# Nanobody swaps against a gene transfer agent family protein

The target is a gene transfer agent family protein from Oceaniovalibus sp. ACAM 378, possibly just one domain of it.

Target sequence: MANALKGEVAVTVAGKVWILLMDFNAMCAFEEETKLKVTEFMDQMENGGDLSAIHIRAFIWCMLLERQPDATKKDAGRVLSEDPDALTRALGAAFPDAEADTEEAPGEAKAAQG

Starting nanobody, numbered sequentially along the chain: QVKLEESGGGSVQTGGSLRLTCAASGRVFLVDSIGWFRQAPGKEREFVSGISRLPGRTGYADSVKGRFTISRDNAKNTVDLQMNSLKPEDTAIYYCAAKGPLRRGRSPEGYAYWGQGTQVTVSS

This is the structural model for those sequences.
Amino acid sequence: MANALKGEVAVTVAGKVWILLMDFNAMCAFEEETKLKVTEFMDQMENGGDLSAIHIRAFIWCMLLERQPDATKKDAGRVLSEDPDALTRALGAAFPDAEADTEEAPGEAKAAQG
Amino acid sequence: QVKLEESGGGSVQTGGSLRLTCAASGRVFLVDSIGWFRQAPGKEREFVSGISRLPGRTGYADSVKGRFTISRDNAKNTVDLQMNSLKPEDTAIYYCAAKGPLRRGRSPEGYAYWGQGTQVTVSS
């Protein structure tokens, strides 16, 4: 079971539930695996940079490690392929103040300020 | 990389309707929000409407509220902008734009991916 209070997000792939968590340890694992600064990677991702598929998969893989320490990079690839929302949901859960330009229904409320 | 392609632009008389479609392809898992901007000649791009990947989350500029409706089809990776009760002031190039979940606000600078634009012309 994902714990939303910790920022965990559940993804179901082939009947198995995978728990994603973008936390400080996931960021450290990414830097250890790729030798890239995670903040620079996320900035490139948000600015339309030309990202390596290998690094995108590593990013997902690192988010699996807390709850699935034996997860493989192949598992990470399947998660991404089977649930295209998984990355967005996991980052939204980790950085909830990043939402800015939309609001929930009913639609007469002003859009969120930048 | 994400590619955005607009369609549905054209000419219509005041009071008419048009439906714009933005089709996203490529690494669409990088996108959280898709928005529409417009730019009239000699003006800066302005936010028109936006929709997030999360259900029920939409936004509109005050000038189009009640007339325009944004909707999203995640299976097709498309976003539609239904534009009703069009006015000559709505004449502009309309751009589809996309951003990830870490960006905030309605400013064009927060959007990483842009379409080529589609012309909407509303005649008197």

Every structure and every effect on binding here comes from a prediction model's assessment of the interface, and none is measured.

## Trial 1: p.Ser52Arg

Binder Ser52 sits in CDR2. The starting design, our first baseline, has no reliable placement on the target, so the serine has no known partners. The p.Ser52Arg variant is predicted to engage the target about as strongly as the baseline. Its placement is just as uncertain, and the swap is not kept.

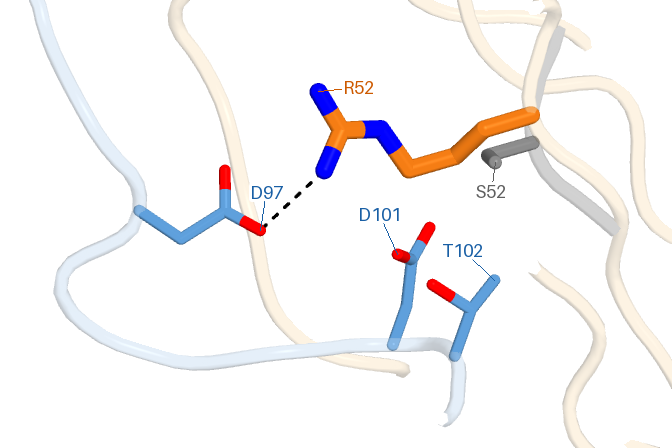
Binder p.Ser52Arg near target Asp97, Asp101 and Thr102, with the old side chain gray, the new one orange and target residues blue. Each close-up shows one of several predicted models, with close polar atoms joined by dashes; only those that persist from model to model count as bonds in the text.

## Trial 2: p.Ser52Tyr

The same serine, still without assignable contacts, becomes an aromatic residue. p.Ser52Tyr has essentially no effect on predicted binding. Neither a ring nor a charge here settles this version of the binder onto the target, so serine stays.

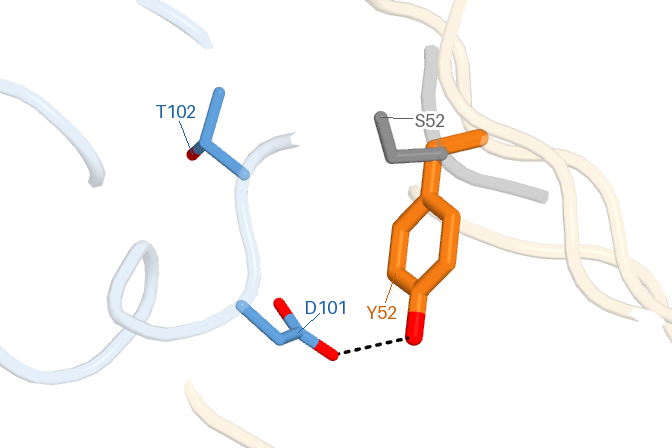
Binder p.Ser52Tyr with target Asp101 and Thr102.

## Trial 3: p.Val31Ile

Binder Val31, in CDR1, also has no established partners. With p.Val31Ile, predicted affinity stays about where it was. The extra methylene leaves the docking unresolved, and the baseline is unchanged.

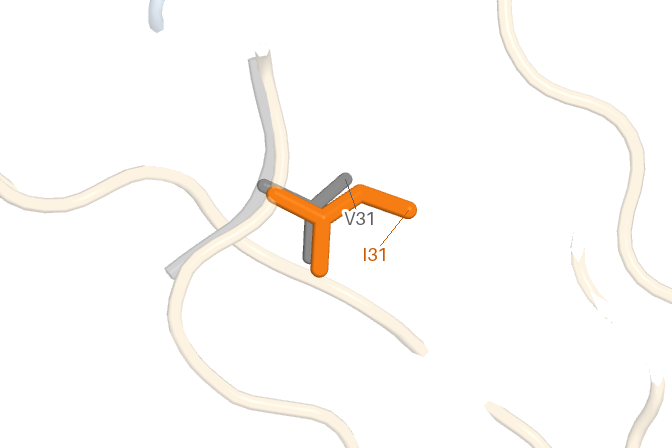
Binder p.Val31Ile, with no target residue near enough to draw.

## Trial 4: p.Gly100Arg

Binder Gly100 lies in CDR3, its contacts undefined. The p.Gly100Arg variant engages the target less strongly than the baseline in the model, and is dropped. There is no trustworthy interface to inspect, but a long side chain may crowd the loop or restrict a bend that glycine allows.

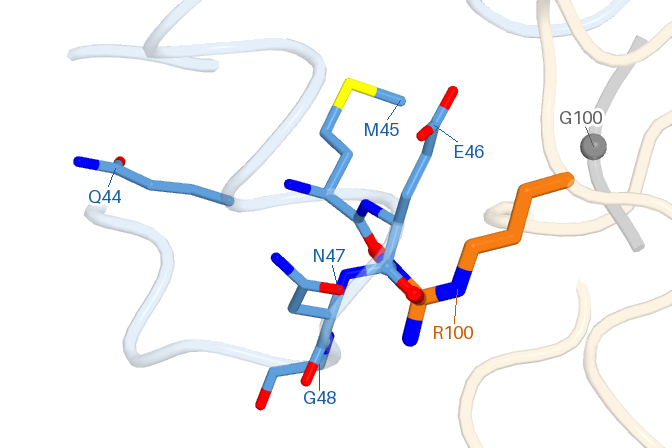
Binder p.Gly100Arg beside target Gln44 through Gly48.

## Trial 5: p.Arg27Leu

Binder Arg27 in CDR1, likewise without a known partner, gives way to a hydrophobic residue. p.Arg27Leu weakens predicted binding, so arginine stays. Losing its hydrogen-bond donors could matter, though neither complex is defined well enough to show that.

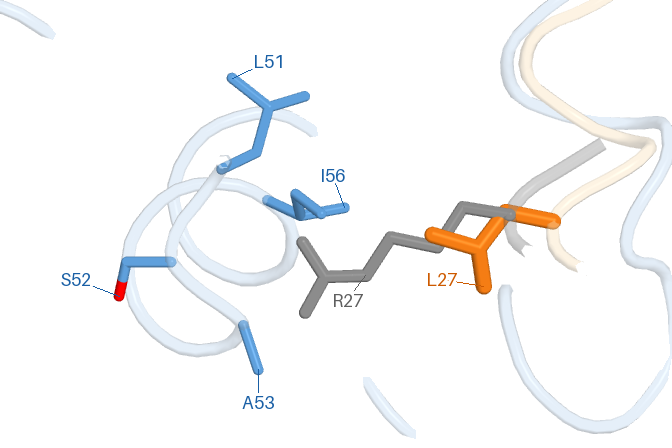
Binder p.Arg27Leu with target Leu51, Ser52, Ala53 and Ile56.

## Trial 6: p.Gly59Lys

Binder Gly59, at the end of CDR2, has no side chain and no assignable contacts. With p.Gly59Lys, predicted affinity rises, and this becomes the baseline. The binder now takes a credible position, with Lys59 resting against target Glu104. That stretch of the target is rich in acidic residues, so a flexible, positively charged side chain plausibly helps locate it.

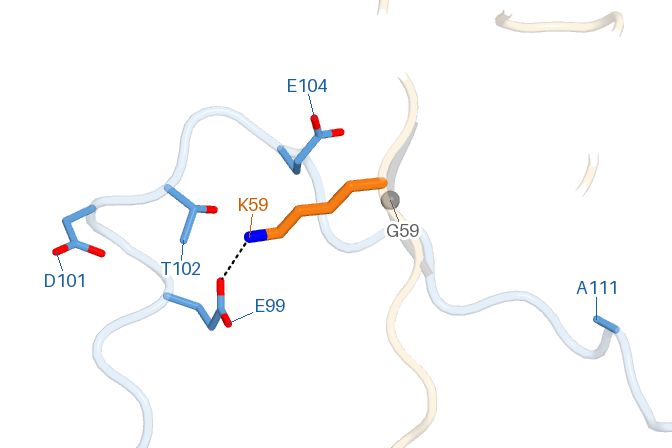
Binder p.Gly59Lys among target Glu99, Asp101, Thr102, Glu104 and Ala111.

## Trial 7: p.Pro55Thr

Binder Pro55 in CDR2 makes no consistent contact with the target. The p.Pro55Thr variant is predicted to engage the target more strongly than the baseline, and replaces it.

Thr55 makes no consistent contact either, but the binder shifts. Its Phe29 now lies against target Leu87 and hydrogen-bonds through its backbone to target Thr88, which binder Leu54 also touches. Binder Asp32 leaves target Thr88, and binder Arg106 loses its salt bridge to target Glu103. The benefit looks indirect, perhaps because threonine permits a loop shape that proline's ring forbids.

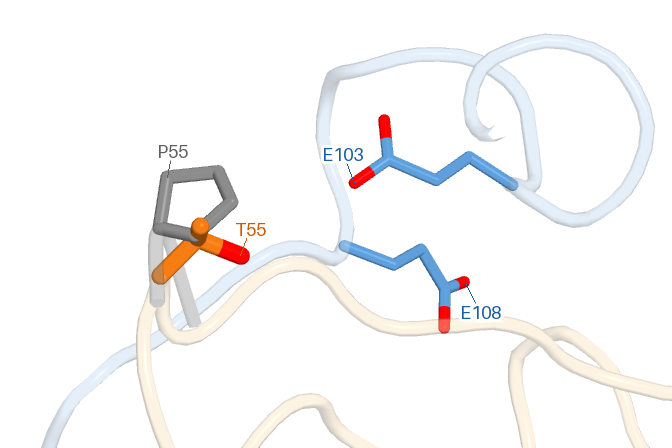
Binder p.Pro55Thr with target Glu103 and Glu108.

## Trial 8: p.Gly100Lys

In the current baseline, binder Gly100 just grazes target Glu46. p.Gly100Lys sharply weakens predicted binding and is discarded. The model can no longer place the binder reliably, although lysine might seem a natural partner for glutamate. Together with the arginine result, this suggests that room or backbone freedom matters more here than charge.

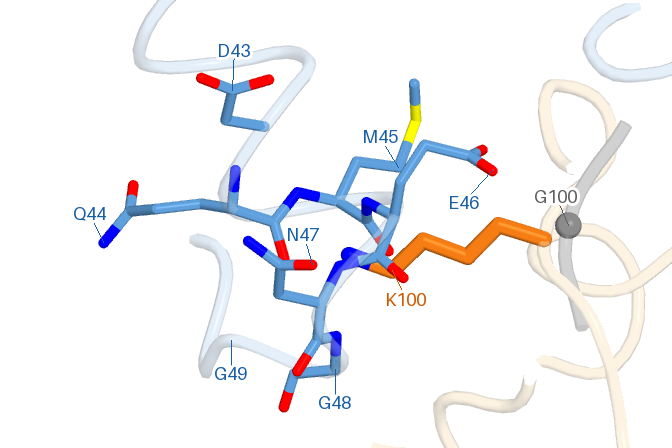
Binder p.Gly100Lys laid onto the earlier design's pose, beside target Asp43 through Gly49.

## Trial 9: p.Arg103Glu

Binder Arg103 in CDR3 leans on target Glu46, bonds to it through its backbone, and also hydrogen-bonds to target Asn47. With p.Arg103Glu, predicted affinity falls steeply, so the swap is rejected. No dependable docking remains. The likely problem is a negative charge next to target Glu46, compounded by losing arginine's reach and donor groups.

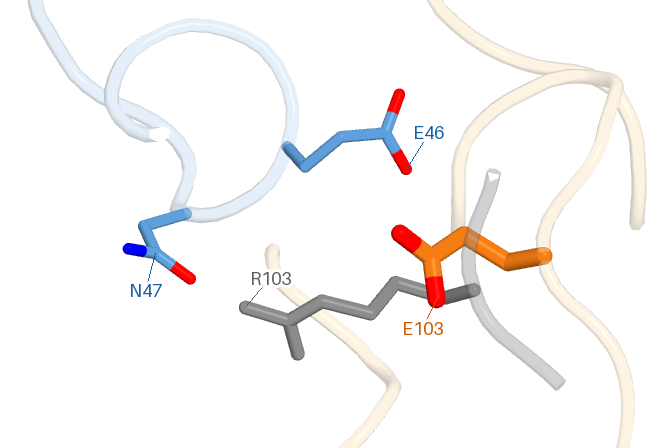
Binder p.Arg103Glu laid onto the earlier design's pose, with target Glu46 and Asn47.

## Trial 10: p.Thr55Gly

Binder Thr55 has no regular partner on the target. The p.Thr55Gly variant engages the target far less strongly than the baseline in the prediction, and threonine stays. The complex loses its defined arrangement, which direct contacts cannot explain. Since threonine outperforms both proline and glycine, CDR2 may need some freedom here without becoming floppy.

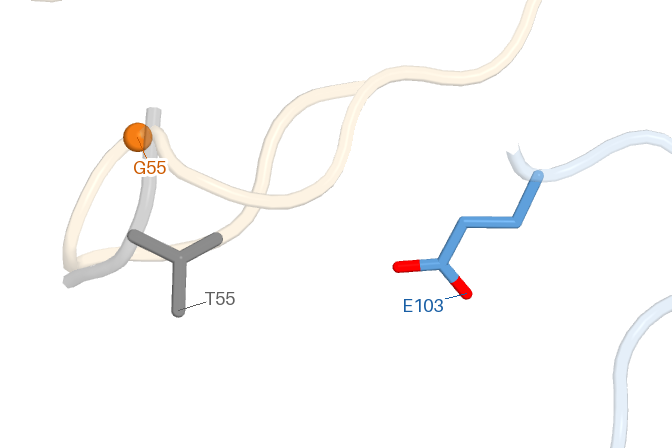
Binder p.Thr55Gly near target Glu103.

## Trial 11: p.Leu102Ile

Binder Leu102 in CDR3 nestles against target Met42, Glu46 and Phe95, with a backbone hydrogen bond to that glutamate. p.Leu102Ile improves predicted binding and is carried forward.

Ile102 keeps those interactions, while the binder shifts and its Arg104 loses a salt bridge to target Asp97. The contacts don't account for the gain. Branching closer to the backbone may fit this largely hydrophobic patch better or steady the loop.

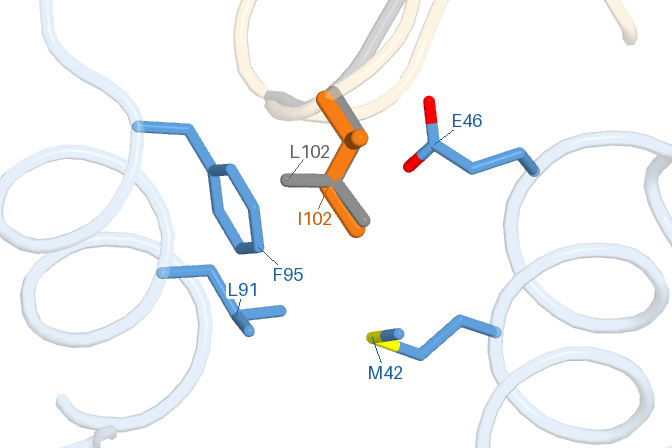
Binder p.Leu102Ile against target Met42, Glu46, Leu91 and Phe95.

## Trial 12: p.Ser52Arg

This swap returns on a baseline carrying p.Gly59Lys + p.Pro55Thr + p.Leu102Ile, where binder Ser52 has no persistent target contact. With p.Ser52Arg, predicted affinity rises, giving a new baseline.

Arg52 lies against target Asp97 and Glu103 and forms salt bridges with both. Binder Arg57 gains a salt bridge to target Glu103, a hydrogen bond to that residue's backbone and contact with target Glu104. Binder Phe29 lets go of target Ile56.

The same swap made no real difference in trial 1. Presumably arginine pays off only once the other changes hold CDR2 within reach of these carboxylates.

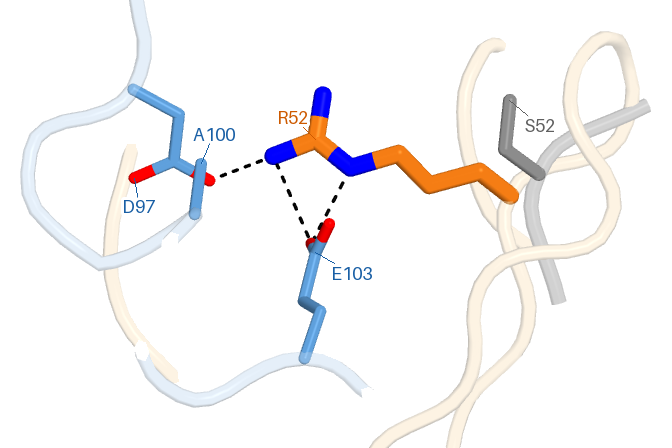
Binder p.Ser52Arg with target Asp97, Ala100 and Glu103.

## Trial 13: p.Pro101Val

Binder Pro101 in CDR3 sits on target Thr88 and Leu91, along a helix. The p.Pro101Val variant is predicted to engage the target less strongly than the baseline, and is not kept.

Val101 retains those contacts, reaches target Gly92 and adds a backbone hydrogen bond to target Glu46. However, binder Arg52 stops lying against target Asp97, and binder Arg57 loses its hydrogen bond and salt bridge to target Glu103. Proline may hold CDR3 in a shape that suits the whole interface, outweighing the local gains.

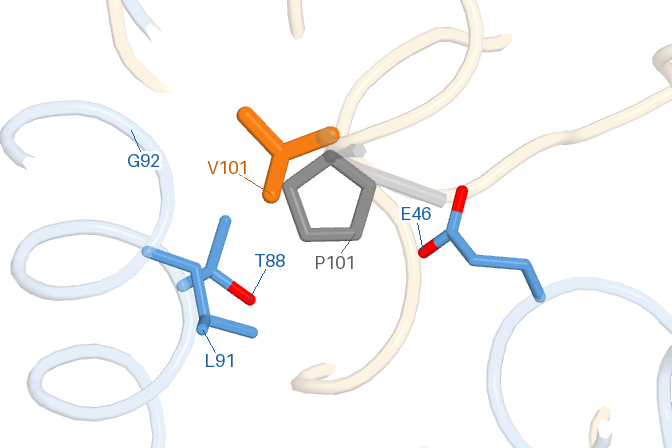
Binder p.Pro101Val with target Glu46, Thr88, Leu91 and Gly92.

## Trial 14: p.Leu54Val

Binder Leu54 in CDR2 spans target Asp85, Thr88 and Arg89 on that same helix. p.Leu54Val greatly weakens predicted binding, so leucine stays.

Of those target residues, Val54 reaches only Arg89. Binder Arg52 loses its close fit against target Asp97 and Glu103, and binder Lys59 loses a salt bridge to target Glu99. Binder Arg27 and Phe29 pick up target Ile56, and the phenylalanine also meets target Leu80, but this does not compensate. Valine is probably too short to brace CDR2 across the helix.

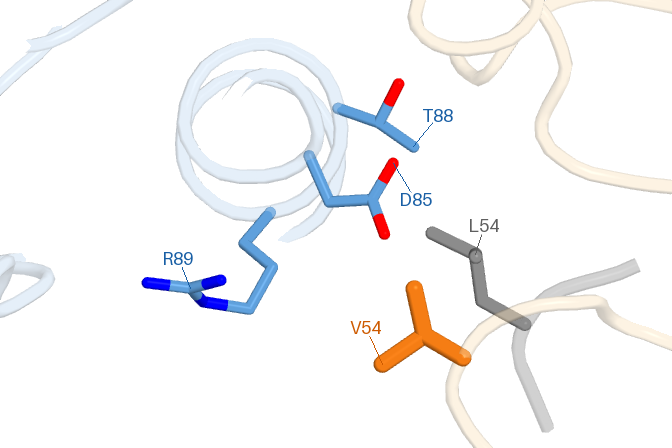
Binder p.Leu54Val facing target Asp85, Thr88 and Arg89.

## Trial 15: p.Phe29Thr

Binder Phe29 in CDR1 covers target Pro84 and Leu87, while its backbone bonds to target Thr88. With p.Phe29Thr, predicted affinity falls, and the baseline stands.

Thr29 keeps the hydrogen bond and the contact with target Pro84 but misses target Leu87. Binder Leu30 comes off target Met45 and binder Arg52 releases target Asp97, though binder Arg104 gains contact with target Pro96. A small polar side chain likely buries too little of this nonpolar surface.

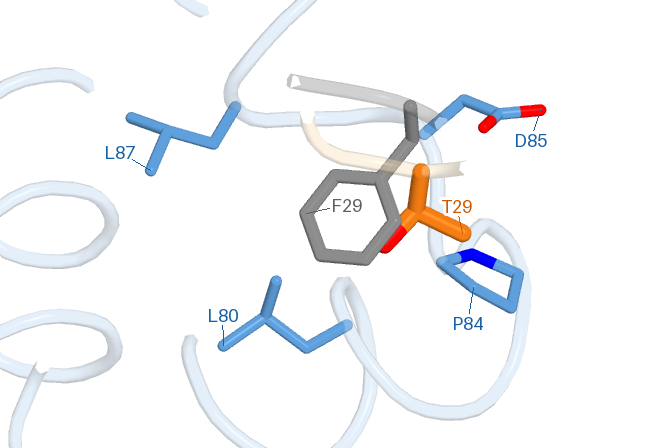
Binder p.Phe29Thr with target Leu80, Pro84, Asp85 and Leu87.

## Trial 16: p.Leu30Tyr

Next door, binder Leu30 tucks against target Met45 and Leu51. The p.Leu30Tyr variant is expected to engage the target far less strongly than the baseline, and is dropped.

Tyr30 holds on to target Met45 alone. Binder Arg27 loses its hydrogen bond to the target Leu51 backbone, binder Phe29 leaves target Leu87, and binder Arg52 no longer rests on target Asp97. The rigid, hydroxyl-bearing ring may be too bulky for this spot and displace its neighbors.

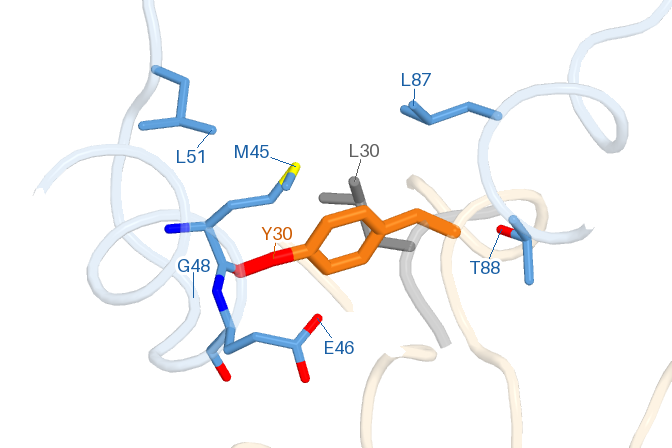
Binder p.Leu30Tyr with target Met45, Glu46, Leu51, Leu87 and Thr88.

## Trial 17: p.Gly56Phe

Binder Gly56 in CDR2 only brushes target Pro106. p.Gly56Phe weakens predicted binding, so glycine is retained.

Phe56 does settle against target Pro106 and Ala112, and binder Asp32 regains target Thr88. Meanwhile binder Arg57 loses its salt bridge to target Glu103 and its contact with target Glu104. The ring seems to gain surface on the target's tail at the expense of its neighbor's more useful interactions.

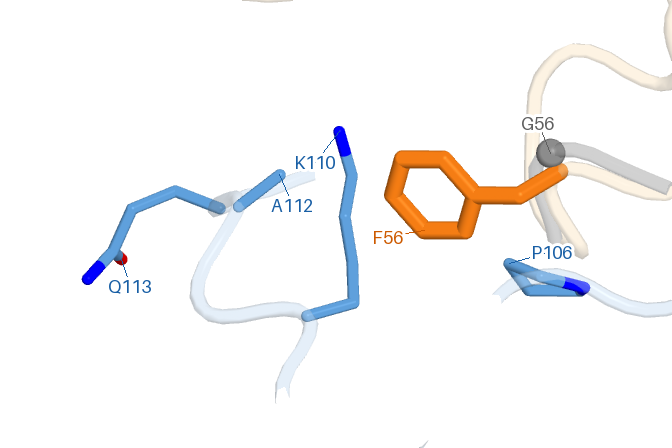
Binder p.Gly56Phe with target Pro106, Lys110, Ala112 and Gln113.

## Trial 18: p.Arg27Tyr

Binder Arg27 donates a hydrogen bond to the backbone of target Leu51. With p.Arg27Tyr, predicted affinity falls sharply, and the swap is rejected.

Tyr27 finds no lasting partner, and binder Arg57 slips off target Glu104. Leucine also fared worse here, which suggests that the position needs arginine's long, flexible reach and donor groups.

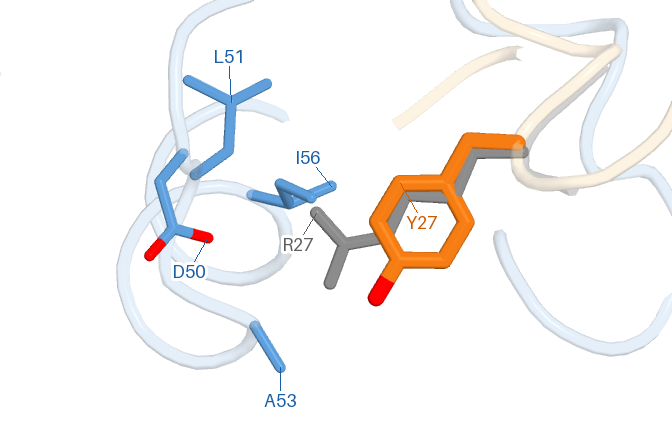
Binder p.Arg27Tyr with target Asp50, Leu51, Ala53 and Ile56.

## The resulting design

The best design overall is the baseline from trial 12, p.Ser52Arg + p.Pro55Thr + p.Gly59Lys + p.Leu102Ile. Its predicted binding is far better than the start's, though confidence in the modelled interface is only moderate.

Final sequence: QVKLEESGGGSVQTGGSLRLTCAASGRVFLVDSIGWFRQAPGKEREFVSGIRRLTGRTKYADSVKGRFTISRDNAKNTVDLQMNSLKPEDTAIYYCAAKGPIRRGRSPEGYAYWGQGTQVTVSS

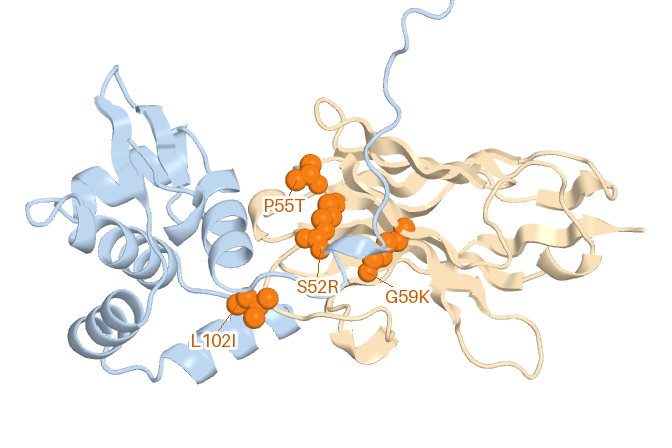
The whole final complex, with the target pale blue, the binder pale orange and side chains that differ from the start as orange spheres.

## What this target wants

The predictions favor positive charge along the target's acidic loop. Binder Arg52 pairs with target Asp97 and Glu103, binder Arg57 with target Glu103, and binder Lys59 with target Glu99. Binder Arg53 also pairs with target Asp85 on the helix, though that position is untested.

On the target's helical surface, they favor closely sized hydrophobic side chains. Binder Ile102 meets target Met42, Leu91 and Phe95, and binder Pro101 sits on target Thr88 and Leu91. Binder Leu54 spans target Asp85, Thr88 and Arg89, binder Phe29 covers target Pro84 and Leu87, and binder Leu30 fits target Met45 and Leu51.

Hydrogen bonds complete the modelled fit, from binder Arg27 to the target Leu51 backbone and from binder Arg103 to target Glu46 and Asn47. Loop shape appears to matter too, with threonine preferred at binder position 55 and glycine at 56 and 100.

In the binder, the predictions argue against an acid at 103, long basic side chains at 100, aromatic rings at 27, 30 or 56, leucine at 27, valine at 101, and smaller residues at 29 or 54. An extra local contact is a poor trade when it loosens CDR2's hold on the acidic loop.